Engineering a Minibinder Against a DUF427 Domain

The binder covers a surface of loops and short strand segments on its target, a DUF427 domain-containing protein from Alphaproteobacteria. Histidines, tyrosines and a tryptophan lie there among charged side chains, offering both rings to pack against and partners for hydrogen bonds. The binder is a 75-residue helical miniprotein that meets this surface with its second and third helices.

Target sequence: MGQLMSGKEHKSGYESHPGHLLRLMPAGRRVRVRFNGELLADSTRALELFEGEYAPVFYLPREDVKMELLTPTKSVTWCPFKGEASYWSLEGEGGQDAVWSYEDPFVEMAEIKDYLAFYPNKVEFEVEPA

Starting binder sequence: GIWDELEALGEEYLEKGEEVETVEEQDDLVAEYYYNHTQIVARNLSQGFDYSEVQQFQQKAISRLFNRVEELRNQ

Backbone model:
């Protein structure tokens, strides 16, 4: 099942729905992420993904994230425009599957390959001018 | 409210999924479902729903749509 959900084995939704608006740009700001007060990430290289009318999502490169605090899980989700997302948990209450990444995205989203994103209801964001 | 719309969309696409014969048709259908689900959510942002529950509902539907291809492989 996971192999069939891989971006390499499925066609991108952009062929049938080119109007699904995804825009990716540098956030241009310093983005820090905390969980229960502990600093997880501190980046000036975050990308900001705009998808339709949803609130934008920050994607941070792994070198700006304390990866030792993340525990990979077996959870996956599918986005037909980005591919399969892999998940990590944070230690502590409320940290289950709090972090995701597209490790093999469709070509249209190659810039976020291996970047990490965080659910805003599970972590604390601090965003400042860079 | 939003859940009536999401449930109706899910039922519509699971029904359409019964007619899927190829992986390409399945991918097209999943993309269409995802797009329409996103539009429903966007139209209803003011209702104070839980994004995690909405996403979980969506992913369950997507998973069931993908099961159609697995069923074809077992025929």

All structures and binding effects described here come from computation, and none is an experimental result. Each round edits the parent sequence, meaning the best design so far, and is judged against it. Edits are carried forward only when predicted binding becomes stronger.

1. Q59V+F66W leaves predicted binding about the same. Both positions lie on helix 3. Valine keeps the glutamine's contact with target T77, but its side chain cannot hydrogen-bond to the backbone of target W78. The new tryptophan rests against target H10 and W78, as the phenylalanine does, but loses target M5. Hydrogen bonds gained elsewhere may offset these losses.

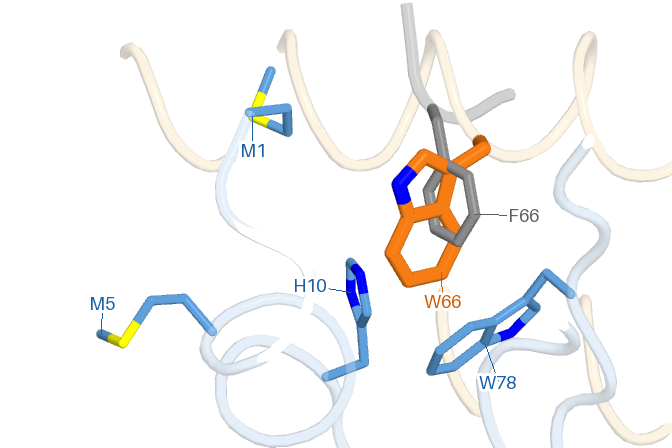
F66W beside target M1, M5, H10 and W78, with the old side chain gray, the new one orange and target residues blue. Dashes in these pictures mark polar contacts in a single prediction; only those that persist from model to model count as bonds in the text.

2. E24H makes no appreciable difference to predicted binding. The glutamate on helix 2 forms a salt bridge with target K11, which histidine only grazes. Binder D28 also pairs with that lysine, which may make the bridge from position 24 dispensable.

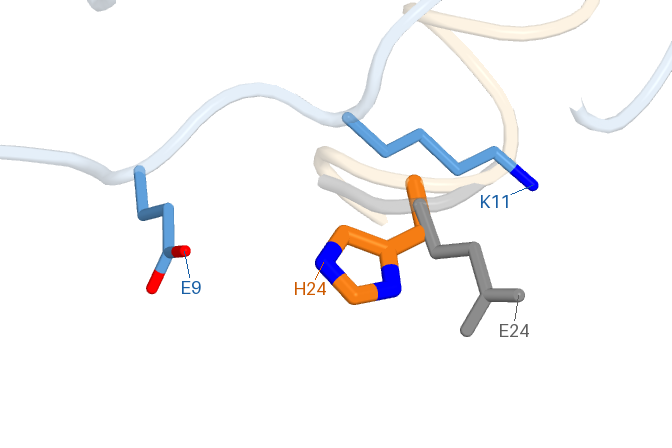
E24H with target E9 and K11.

3. With Q55F, the design is expected to bind about as well as the parent sequence. This helix 3 position gives up a hydrogen bond to target Y119 and instead lays a ring against target T77, apparently an even exchange.

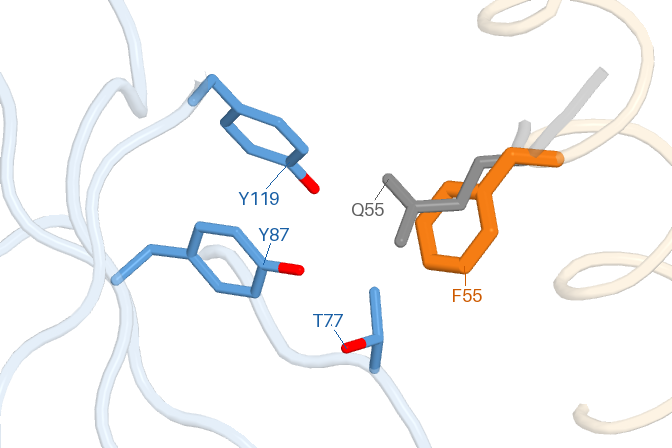
Q55F with target T77, Y87 and Y119.

4. L45A+S52T+F66Y gives stronger predicted binding and becomes the parent sequence. Alanine removes a marginal contact between a binder loop and target E53. On helix 3, threonine packs against target Y119 and N121, whereas the smaller serine only brushes N121. Tyrosine keeps a ring against target W78, adds a hydrogen bond to it, and trades target M5 and H10 for L4. Either helix 3 edit could explain the gain, but their effects are not separated.

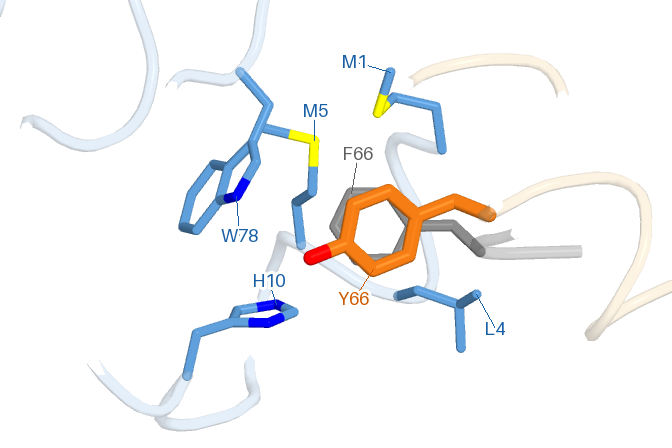
F66Y with target M1, L4, M5, H10 and W78.

5. E24R+Y66N+E70D is expected to be a weaker binder. Arginine finds a salt bridge with target E15, but puts a positive charge beside target K11, the glutamate's former partner. Asparagine hardly reaches target W78, giving up the tyrosine's packing and hydrogen bond. Position 70 has no lasting contact with either side chain, so charge repulsion and the lost ring are the likelier causes.

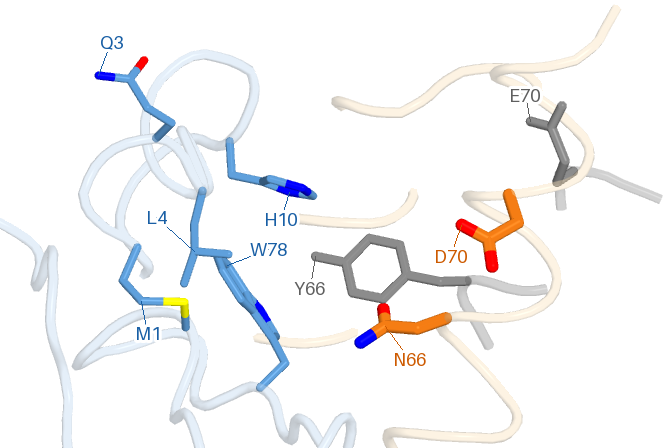
Y66N+E70D with target M1, Q3, L4, H10 and W78.

6. Q55F, now made in the round 4 design, weakens predicted binding. Here the glutamine has no stable partner, and phenylalanine settles against target Y119. Binder Q59 meanwhile shifts its hydrogen bond from target Y119 to the backbone of target W78. The new packing may not repay the disturbance to this neighbor.

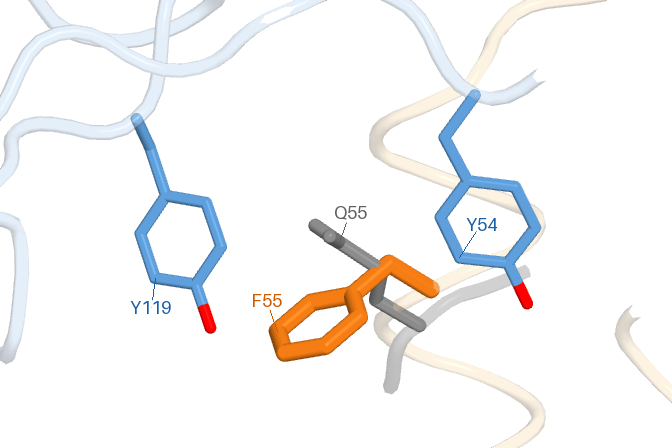
Q55F with target Y54 and Y119.

7. For E32D+I62T, predicted binding is much stronger, and both edits are kept. On helix 2, the shorter aspartate hydrogen-bonds to target H17, which glutamate only skims. On helix 3, threonine replaces the isoleucine's packing against target W78 with glancing contacts to W78 and P80. Elsewhere, binder Q56 gains a hydrogen bond to target N121, and binder Q59 packs against target Y119. The two smaller side chains may let the helices seat differently, though neither can be credited alone.

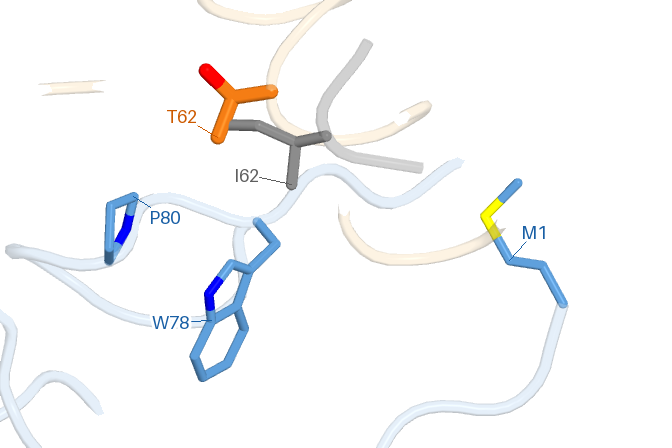
I62T with target M1, W78 and P80.

8. Q55F, made in the round 7 design, strengthens predicted binding and joins the parent sequence. The glutamine now lies against target Y54, and phenylalanine keeps that contact while also reaching target W100. These aromatic partners, which the ring does not engage in rounds 3 and 6, probably suit it better. The value of an edit can thus depend on the sequence around it.

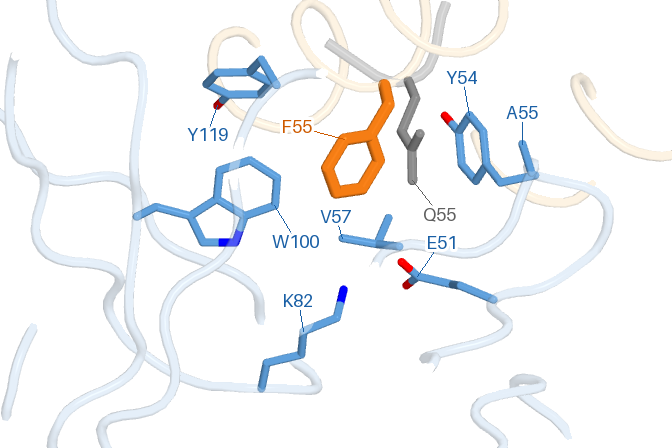
Q55F among target residues including Y54, V57, W100 and Y119.

9. D32N+Q56Y+E70N yields weaker predicted binding. Asparagine at 32 preserves the hydrogen bond to target H17 but removes a negative charge. Tyrosine at 56, on helix 3, still contacts target Y119 but lacks the glutamine's hydrogen bond to target N121. Position 70 loses its contact with target G2. Any of these changes could contribute.

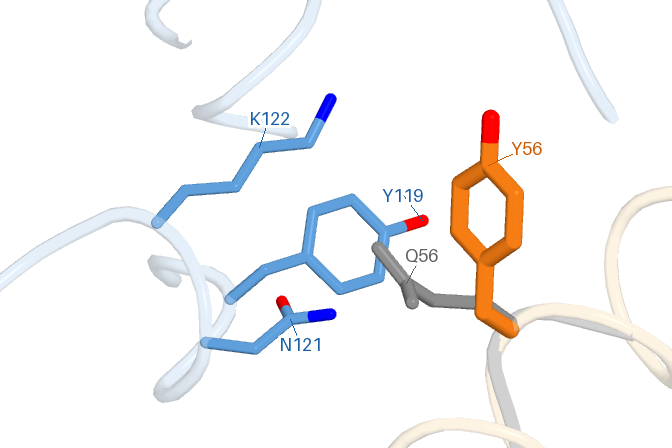
Q56Y with target Y119, N121 and K122.

10. F55M+Q59E is expected to bind more weakly. Methionine retains target Y54 but exchanges target W100 for Y119. Glutamate reproduces the glutamine's contacts with target T77 and Y119, including the hydrogen bond. The cost may come from losing the aromatic ring, or from drawing a charged group out of water without a salt bridge to compensate.

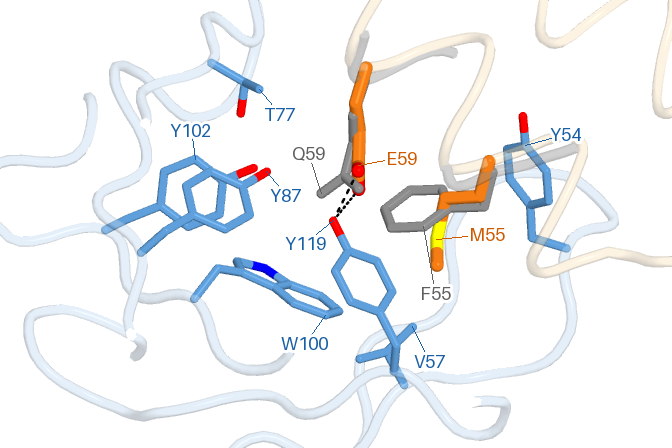
F55M+Q59E among target residues including Y54, T77, W100 and Y119.

11. With D27T+Y34R+E70P, predicted binding is much weaker. The variant cannot be placed reliably on the target, so its contacts are unknown. In the parent sequence, binder Y34 on helix 2 nestles among target H20, E51, C79, P80 and F81 and hydrogen-bonds to target E51 and K82, a combination arginine is unlikely to reproduce. Binder D27 normally bonds to target H10 and the K11 backbone, and proline may distort helix 3, so all three edits are suspect.

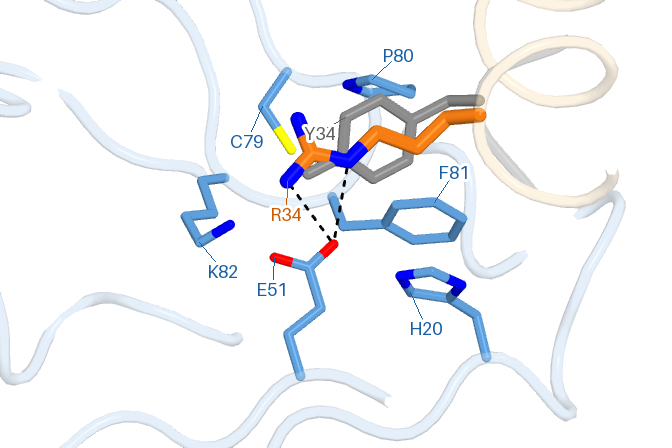
Y34R with target H20, E51, C79, P80, F81 and K82.

12. A31R+Y51I produces a design expected to be a weaker binder. On helix 2, arginine keeps the alanine's contact with target P80, reaches target G13 and hydrogen-bonds to target S16. However, binder E24 loses its salt bridge to target K11, and binder D27 its bond to that lysine's backbone. Isoleucine on helix 3 touches target Y54, as the tyrosine does. The bulky, positive arginine may disrupt more than it adds.

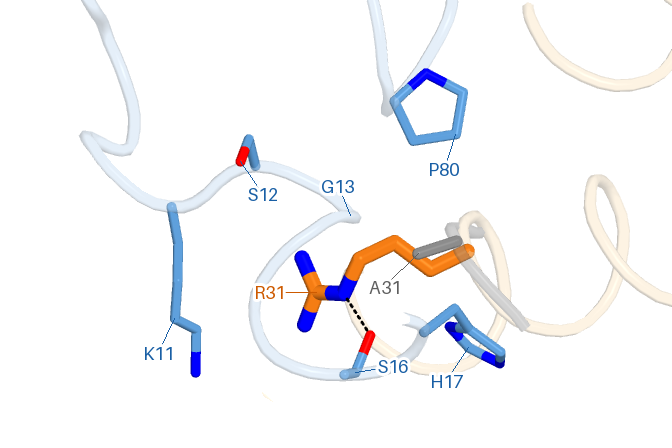
A31R with target K11, S12, G13, S16, H17 and P80.

13. G10L+D27E+S63T is expected to be a stronger binder, and all three edits are carried forward. Leucine makes no persistent target contact, but may stabilize helix 1 by replacing a flexible glycine. Glutamate keeps the hydrogen bond to target H10 while losing the one to the K11 backbone. Threonine, like the serine before it on helix 3, touches target T77 and bonds to the W78 backbone. Binder Q59 gains a hydrogen bond to target Y87, but contacts at the edited positions do not explain the improvement.

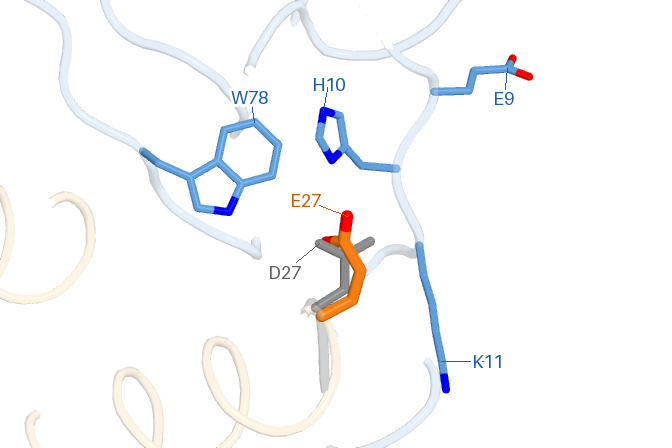
D27E with target E9, H10, K11 and W78.

14. Y34H+Y51W+T62F makes predicted binding far weaker. Histidine keeps the hydrogen bond to target E51, but loses the bond to target K82 and the packing against target E51 and C79. Tryptophan extends from target Y54 to E53, and phenylalanine from target W78 to C79 and P80. Histidine may fill the tyrosine's site poorly, or the larger rings may crowd the interface despite their added contacts.

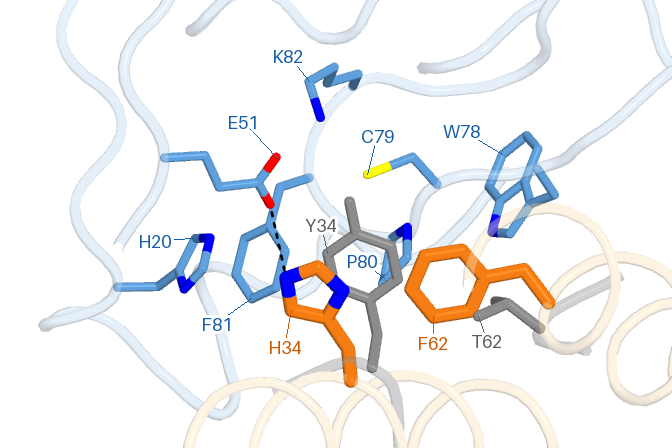
Y34H+T62F among target residues including E51, W78, C79, P80 and K82.

15. Y34R+Y35Q+K60I is expected to be a much weaker binder. No dependable bound arrangement emerges. The edits remove both the central tyrosine and binder Y35, which lies against target H17 and H20, whereas binder K60 on helix 3 only grazes target T77. Replacement of binder Y34 is shared with rounds 11 and 14, which points to it as an anchor, although none of these rounds changes it alone.

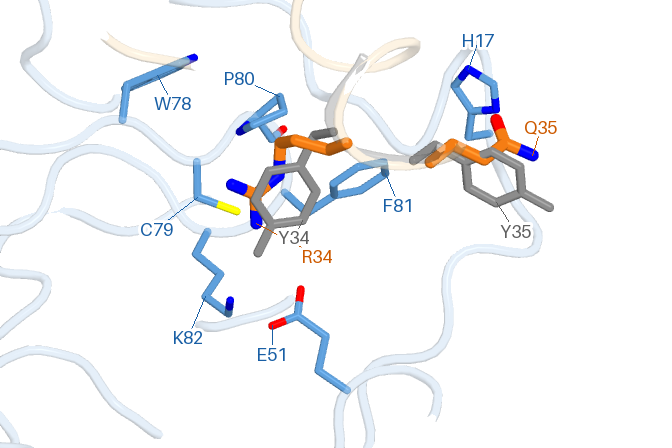
Y34R+Y35Q laid onto the pose of the parent sequence, near target H17, E51, P80, F81 and K82.

16. After D32S, predicted binding is essentially unchanged, and aspartate stays. Serine scarcely reaches target H17 and loses the hydrogen bond. That bond therefore seems dispensable here, which cautions against attributing the gain in round 7 to it alone.

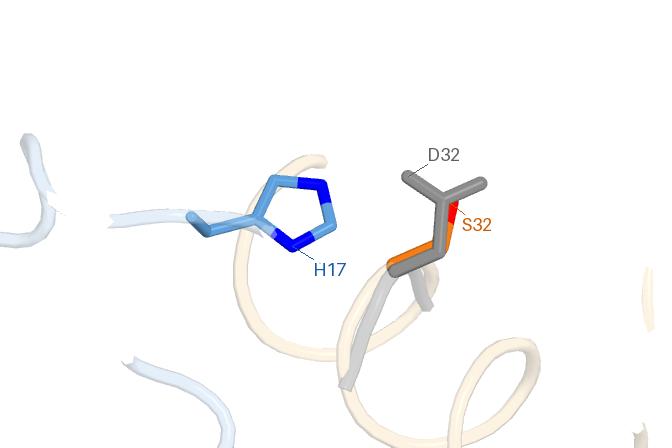
D32S with target H17.

17. N67V has little effect on predicted binding. The asparagine on helix 3 is only in passing contact with target M5, and valine finds no regular partner. The position appears peripheral to the interface.

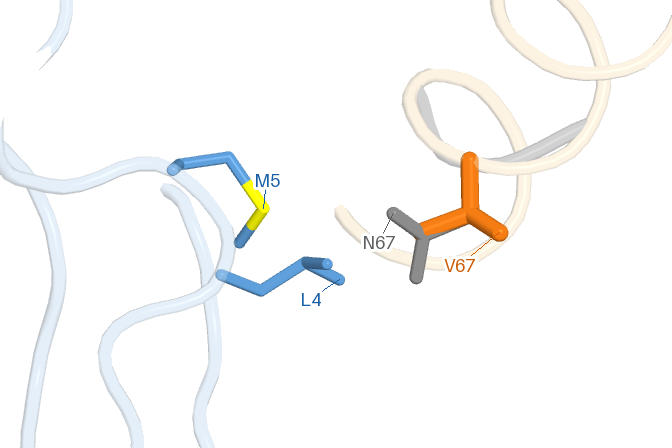
N67V with target L4 and M5.

18. Y35W is expected to bind about as strongly as the parent sequence. Tryptophan lies against target H17 and H20 just as tyrosine does. Either aromatic face seems adequate for these histidines, and the larger one gains no new partner.

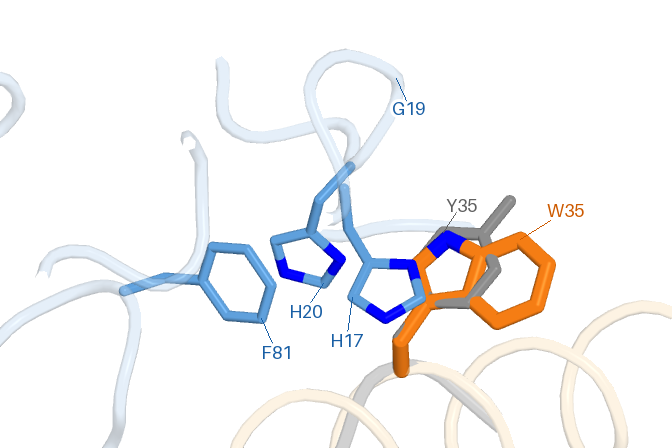
Y35W with target H17, G19, H20 and F81.

19. A45H+F55M+Q59F leads to weaker predicted binding. Histidine in the binder loop makes fuller contact with target E53. Methionine keeps target Y54 but exchanges target W100 for V57. Phenylalanine at 59 reaches target W100, yet cannot make the glutamine's hydrogen bonds to target Y87 and Y119. Binder E27 also loses its hold on target H10. The added packing apparently fails to make up for these losses.

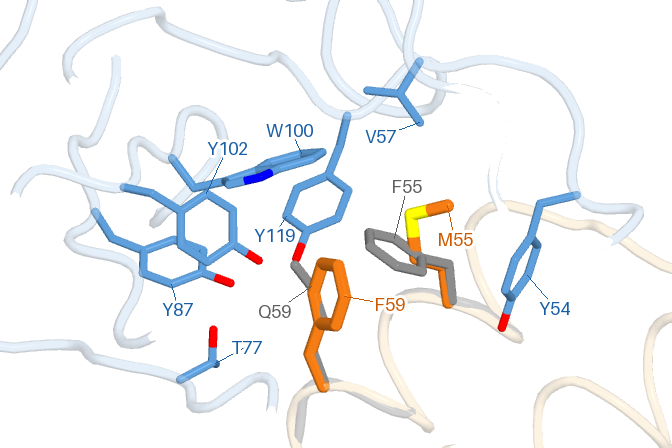
F55M+Q59F among target residues including Y54, V57, Y87, W100 and Y119.

The best design is the parent sequence established in round 13. It carries G10L+D27E+E32D+L45A+S52T+Q55F+I62T+S63T+F66Y. Its predicted binding is much stronger than that of the starting design, and its interface is modelled with confidence.

Final binder sequence: GIWDELEALLEEYLEKGEEVETVEEQEDLVADYYYNHTQIVARNASQGFDYTEVFQFQQKATTRLYNRVEELRNQ

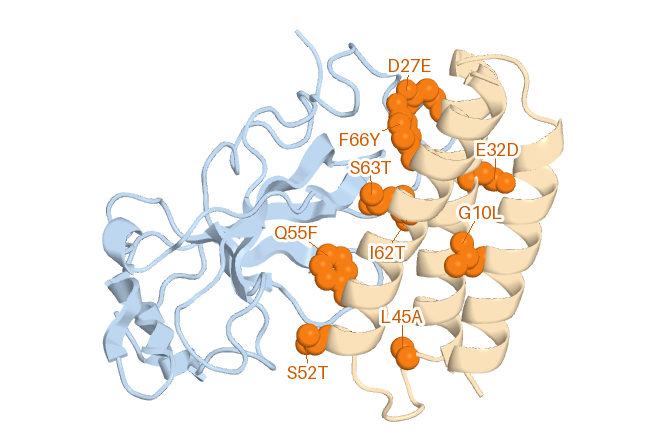
The final complex, with the target pale blue, the binder pale orange and side chains that differ from the start shown as orange spheres.

On helix 2, the predictions favor a tyrosine at binder position 34, where a ring can pack against target H20, C79, P80 and F81 while a hydroxyl bonds to target E51 and K82. Acidic residues at binder positions 24, 27 and 28 complement target H10 and K11, although 24 tolerates histidine. Binder position 31 appears to suit a small residue, 32 a short polar one, and 35 either tyrosine or tryptophan.

On helix 3, the predictions favor phenylalanine at binder position 55, provided it can reach target Y54 and W100. Glutamines at 56 and 59 supply neutral hydrogen-bonding groups for target N121, Y87 and Y119. Compact threonines serve at binder positions 52, 62 and 63, and an aromatic ring at 66 covers target W78.

The changes to avoid are inferred mostly from combined edits. They include arginine near target K11, a bulky ring at binder position 62, loss of the ring at 66 or of a well-seated one at 55, and charged or aromatic replacements for the glutamines at 56 and 59. Above all, the predictions favor keeping binder Y34, since every variant without it is expected to be a much weaker binder.